# Reading a Nanobody Interface, One Mutant at a Time

The target was a post-SET domain-containing protein from Chlamydomonas, and the binder was a nanobody.

Target sequence: MIQNFGASEVLAQPNYLTMQTGPDSHIVLEPAYLLNINHSCAPNTFWNTATMQFEALEEVAAGAELTFFYPSTEWDMETPFDCRCGAAACLGRIAGAKHLCDQQFARYRFNQHILDARARAQAM

Starting nanobody: EVQLQASGGGLVQPGGSLRLSCAASGIDFSDAAFSWYRQAPGKQREVVATINYLGVTIYQDSVEGRFTISRDMAKNTVYLQMNSLKPEDTAVYFCNAIDFSRANKEYWGQGTQVTVSS

Residues were numbered sequentially along each chain. No binding was measured here: every structure and every effect below was computed by a structure prediction model.

The site on the target combined helix residues D102, Q103, A106, R107 and L115, strand residues E55 and A56, and loop residues C41 to P43, L57, E58 and Y108 to F110. It therefore offered positive charge at R107 and R109, negative charge at E55, E58 and D102, and nonpolar surface between them.

In the starting model, binder D31 (CDR1) formed a salt bridge with target R109. From CDR2, T50 and I58 reached the helix around A106, Y53 met R109 and F110, and L54 met L115. From CDR3, I98, F100, N104 and E106 gathered around R107. In the framework, Y37 bonded to R107 and V47 packed against Q103.

Each mutant was built on the incumbent, the best design up to that point.

## 1. D31E/I58D/N96M

Looking at D31E/I58D/N96M, the predicted binding verdict was unfavorable, and the incumbent stayed. In the incumbent, binder D31 paired with target R109, I58 lay against D102 and A106, and N96 (CDR3) only grazed R107. The model found no reliable placement for the mutant. One plausible contributor was I58D, which swapped a nonpolar side chain for a negative one beside the target's own negative D102. The three mutations came together, so the loss could not be assigned to any one of them.

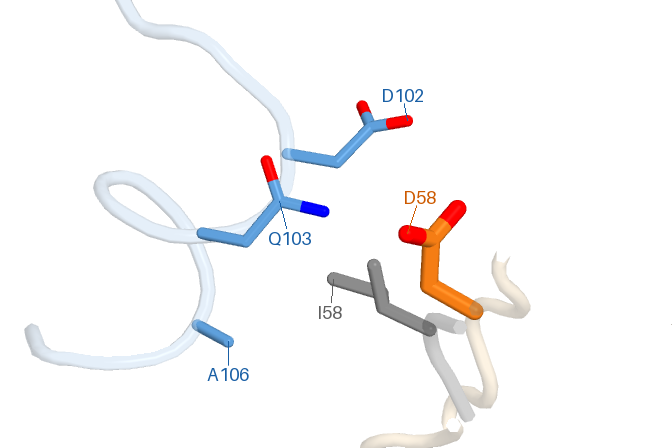
Close-up of I58D, with the old side chain in gray, the new one in orange and target residues D102, Q103 and A106 in blue. Throughout, dashed lines are the polar contacts of just the one model drawn; a bond that most other predictions lack is treated as absent in the text.

## 2. I58V

In our computational screen, I58V was predicted to strengthen binding, and it became the new incumbent. Binder position 58, in CDR2, stayed nonpolar but became slightly smaller. I58 had rested on target D102 and A106; V58 rested on D102 and Q103. Elsewhere, binder N104 lost its packing against target Y108. The smaller side chain may simply have fitted the helix better, but the contact changes alone did not account for the gain.

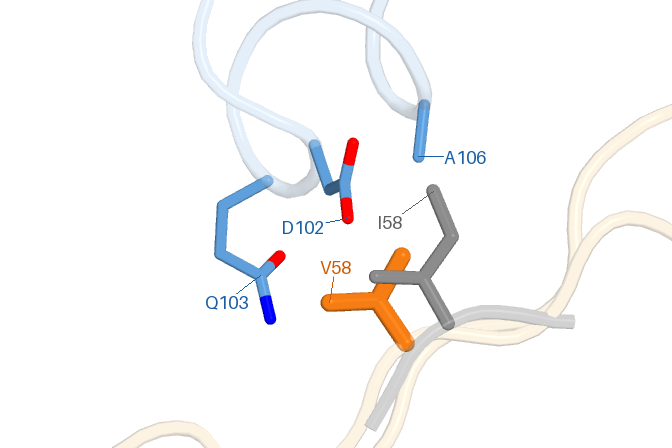
Close-up of I58V, with target residues D102, Q103 and A106.

## 3. A33N

After A33N, the binder was predicted to show a large loss in affinity relative to the running best, so the incumbent stayed. Binder A33, in CDR1, had made only slight contact with target A106. With N33 the model no longer gave a trustworthy pose. Asparagine is larger and more polar than alanine, and probably suited this small, nonpolar spot poorly.

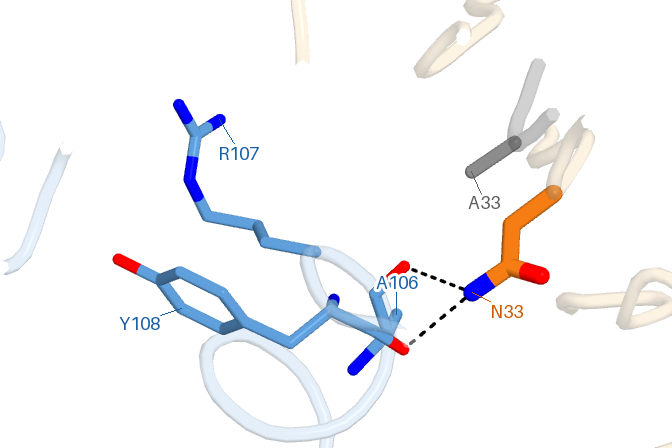
Close-up of A33N, with target residues A106, R107 and Y108.

## 4. I98V

Applied to this binder, I98V was predicted to be roughly neutral for binding the target, and it was not carried forward. Binder I98, in CDR3, had packed against target R107, while the shorter V98 merely brushed it. Around it, binder N96 gained a hydrogen bond to R107, and binder R102 lost its packing against target E58. These gains and losses may have roughly cancelled.

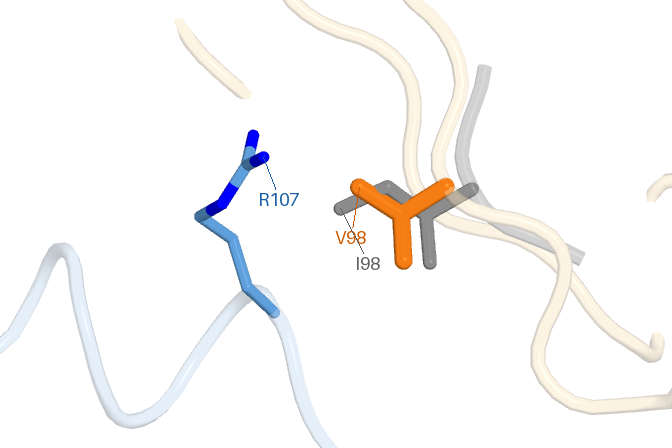
Close-up of I98V, with target residue R107.

## 5. N104T

Looking at N104T, the predicted binding verdict was unfavorable, and the incumbent stayed. The side chain of binder N104, in CDR3, had made a hydrogen bond to the backbone of target R107. T104 lost that bond and kept only light contact with target P43, L57 and R107. Threonine is polar too, but it is smaller and lacks asparagine's amide group, so the missing hydrogen bond was the likely cost.

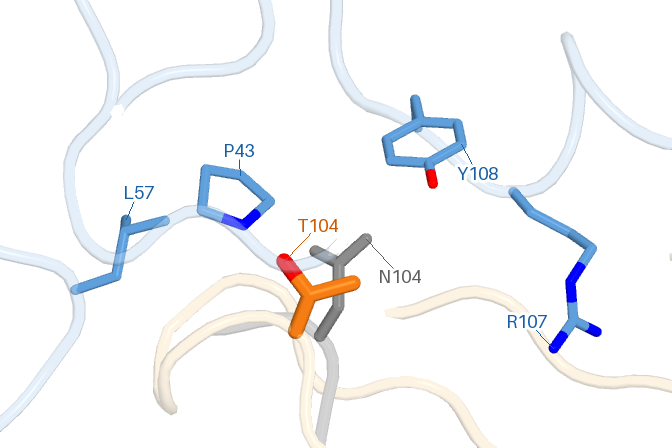
Close-up of N104T, with target residues P43, L57, R107 and Y108.

## 6. Y53F

In our computational screen, Y53F was predicted to weaken binding severely, and the incumbent stayed. Binder Y53, in CDR2, had packed against target R109, and its side chain had hydrogen-bonded to the backbone of target F110. Phenylalanine keeps the aromatic ring but has no hydroxyl, so it could not make that bond. The model did not settle on a dependable pose for F53, which suggested that the ring alone was not enough here.

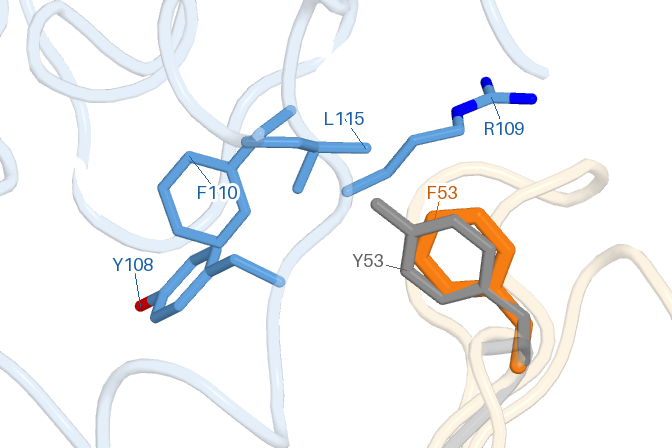
Close-up of Y53F, laid onto the earlier design's pose, with target residues Y108, R109, F110 and L115.

## 7. E106D

After E106D, the binder was predicted to show approximate parity in affinity with the running best, and the incumbent stayed. Binder E106, in CDR3, had formed a salt bridge with target R107. Aspartate carries the same charge on a shorter side chain, and D106 held no lasting contact with the target. Since the prediction barely moved, this salt bridge probably contributed little in this background.

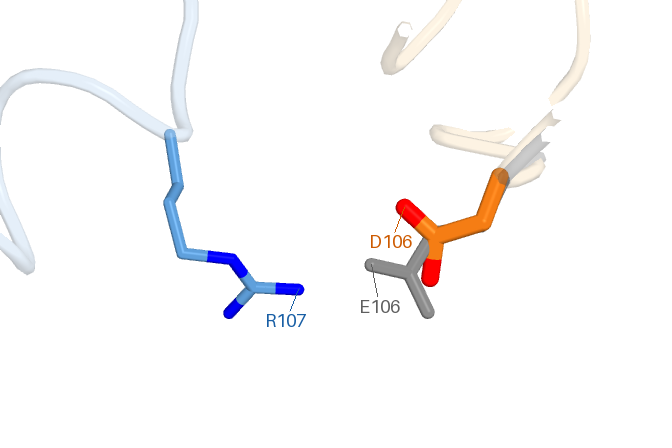
Close-up of E106D, with target residue R107.

## 8. S101R

Applied to this binder, S101R was predicted to be strongly beneficial for binding the target, and it became the new incumbent. Binder S101, in CDR3, had made only faint contact with target L57 and E58. R101 formed a salt bridge with target E55, while neighboring binder R102 lost its packing against E58. The likely reason for the gain was charge: a long, positive side chain now met a negative patch that serine had left unused.

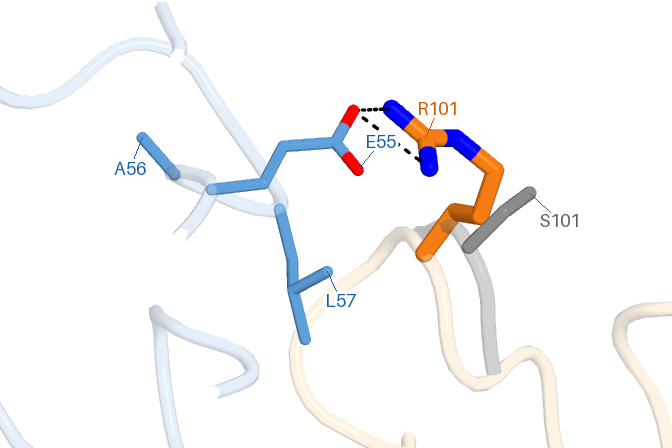
Close-up of S101R, with target residues E55, A56 and L57.

## 9. F29L

Looking at F29L, the predicted binding verdict was unfavorable, and the incumbent stayed. Binder position 29, in CDR1, had no stable contact with the target either before or after the mutation. The contacts therefore did not explain the loss. An indirect effect, through the shape of CDR1, was possible but not shown.

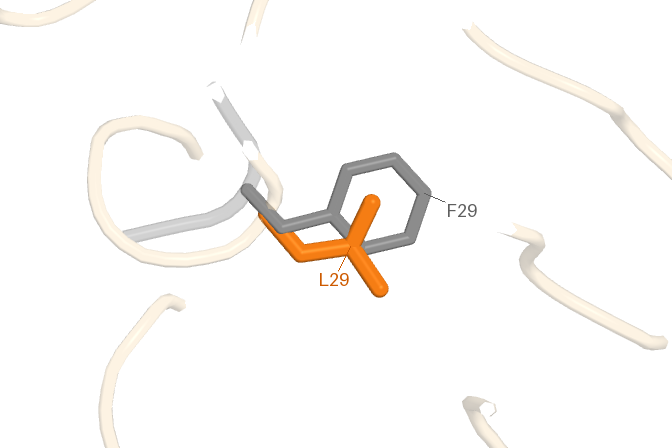
Close-up of F29L, with no target residue near enough to be drawn.

## 10. E106D, on the R101 background

In our computational screen, E106D was predicted to leave binding about unchanged, and it was not carried forward. This time binder D106 kept the salt bridge with target R107 that E106 had made. Binder R101 also gained a salt bridge with target E58. The contacts did not show why this extra pairing brought no predicted benefit. Aspartate and glutamate again looked interchangeable at 106.

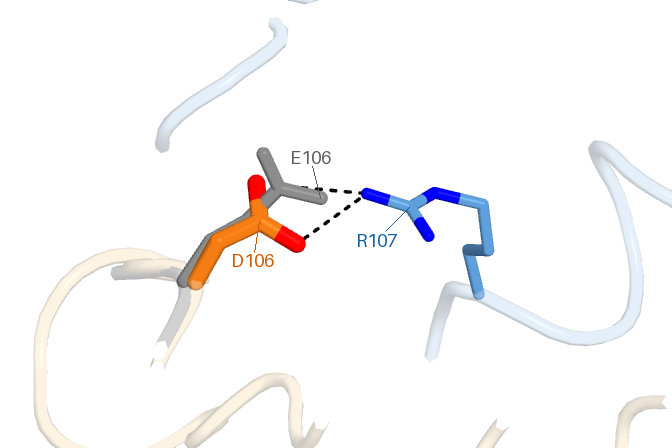
Close-up of E106D, with target residue R107.

## 11. Y53Q

After Y53Q, the binder was predicted to show a large loss in affinity relative to the running best, and the incumbent stayed. Binder Y53 still packed against target R109 and hydrogen-bonded to the backbone of F110. Glutamine is polar but has no aromatic ring, and the model gave no reliable pose for Q53. Y53F had kept the ring and lost the hydroxyl; Y53Q lost both. Together the two mutants suggested that tyrosine's combination of features mattered.

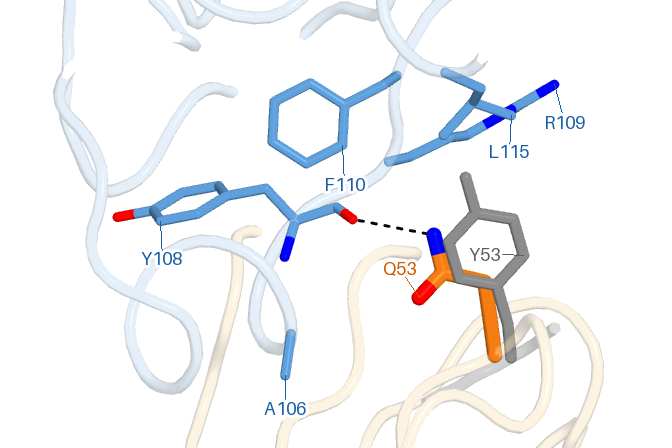
Close-up of Y53Q, with target residues A106, Y108, R109, F110 and L115.

## 12. N104D

Applied to this binder, N104D was predicted to be severely detrimental to binding the target, and the incumbent stayed. Binder N104 hydrogen-bonded to the backbone of target R107 and packed against Y108. With D104 the pose became unreliable. Aspartate is close to asparagine in size but negatively charged, so the change from a neutral amide to a charged group was the likely problem. Nearby positive R107 evidently did not compensate.

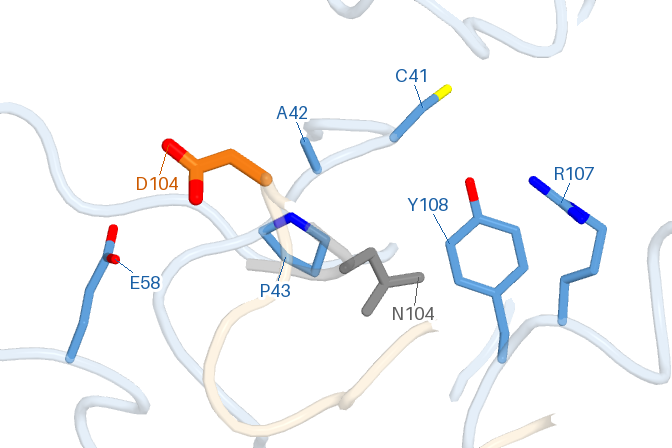
Close-up of N104D, laid onto the earlier design's pose, with target residues C41, A42, P43, E58, R107 and Y108.

## 13. Y59I/I98V/E106D

Looking at Y59I/I98V/E106D, the predicted binding verdict was favorable, and this became the new incumbent. Binder position 59, in CDR2, had no stable target contact before or after. V98 still packed against target R107, and D106 kept its salt bridge there. Binder A103 gained packing against target A42, while binder Y37 lost its hydrogen bond to R107. I98V and E106D had each looked neutral alone, I98V in an earlier background, and Y59I was never tested alone. The gain therefore belonged to the set, and the contacts did not clearly explain it.

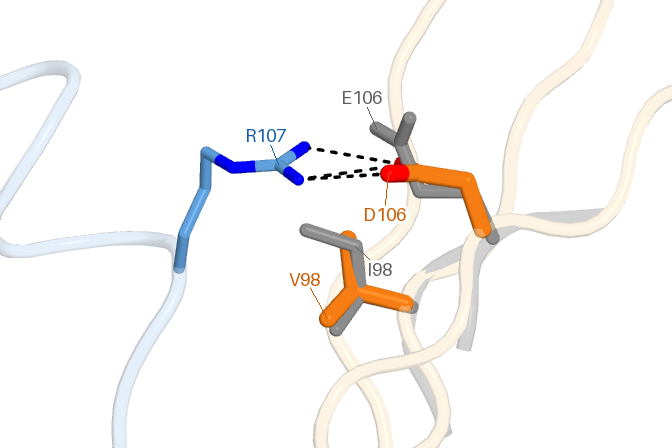
Close-up of I98V and E106D, with target residue R107.

## 14. F100L

In our computational screen, F100L was predicted to weaken binding, and the incumbent stayed. Binder F100, in CDR3, had packed against target R107, Y108 and R109; L100 reached only Y108. Two hydrogen bonds appeared, from the backbone of binder S30 to target R109 and from the side chain of binder R101 to the backbone of L57. A backbone-to-backbone bond between R101 and target E58 disappeared. The loss of the broad aromatic ring, which can pack well against arginine, probably outweighed the gains.

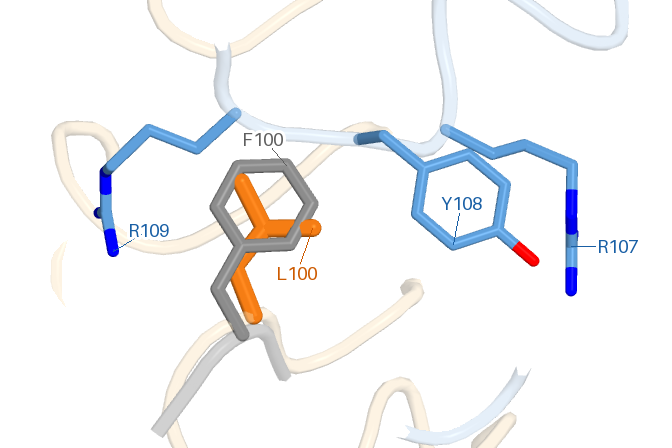
Close-up of F100L, with target residues R107, Y108 and R109.

## 15. A33Y/V58M/F100E

After A33Y/V58M/F100E, the binder was predicted to show a large loss in affinity relative to the running best, and the incumbent stayed. Binder A33 had lightly touched target A106 and R107, V58 had packed against D102 and Q103, and F100 had covered R107, Y108 and R109. No dependable pose remained. F100E exchanged an aromatic ring for a charged chain, and A33Y put a bulky group in a small space; either could have contributed, but the mutations were not separated.

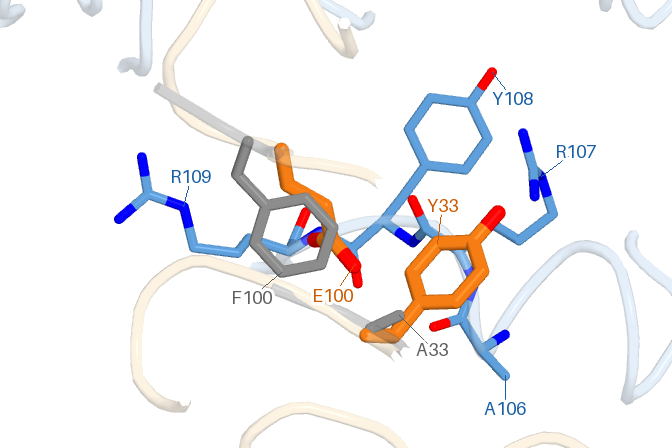
Close-up of A33Y and F100E, laid onto the earlier design's pose, with target residues A106, R107, Y108 and R109.

## The final design

The best design overall was the Y59I/I98V/E106D mutant, which also carried I58V and S101R. It was predicted to bind far better than the starting nanobody, with a confidently modelled interface.

Final nanobody: EVQLQASGGGLVQPGGSLRLSCAASGIDFSDAAFSWYRQAPGKQREVVATINYLGVTVIQDSVEGRFTISRDMAKNTVYLQMNSLKPEDTAVYFCNAVDFRRANKDYWGQGTQVTVSS

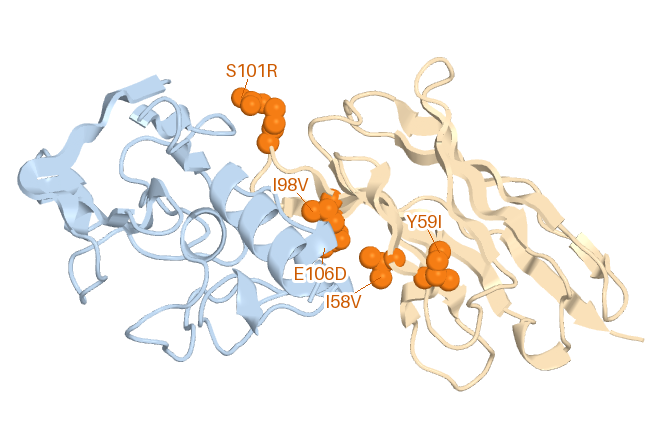
The whole final complex, with the target in pale blue, the binder in pale orange and the side chains that differ from the start as orange spheres.

## What this target wants from a binder

The predictions favored a tyrosine at binder position 53, where both ring and hydroxyl seemed to matter beside target R109 and F110. They favored asparagine at 104, facing the backbone of R107; threonine and aspartate both fared worse. At 100 they favored phenylalanine over leucine against R107, Y108 and R109, and glutamate there appeared only in a failed combination.

Arginine at 101 brought the clearest single gain, matching positive charge to target E55, even though it also sat near the like-charged R109. At 58, next to D102 and Q103, a compact nonpolar valine was favored over isoleucine, while aspartate and methionine appeared only in losing combinations. Position 33 was best left as alanine: asparagine scored poorly alone, and tyrosine did so in company.

Some positions were more forgiving. Valine or isoleucine served at 98, and aspartate or glutamate at 106. F29 was worth keeping although it did not touch the target. The benefit of Y59I remained unresolved. D31, paired with target R109, was only ever changed alongside other mutations, so its importance was untested.

In short, the predictions favored aromatic and amide side chains around R107 to F110, positive charge toward E55, and small nonpolar groups against the helix. They advised against adding bulk or polarity at 33, or negative charge at 104.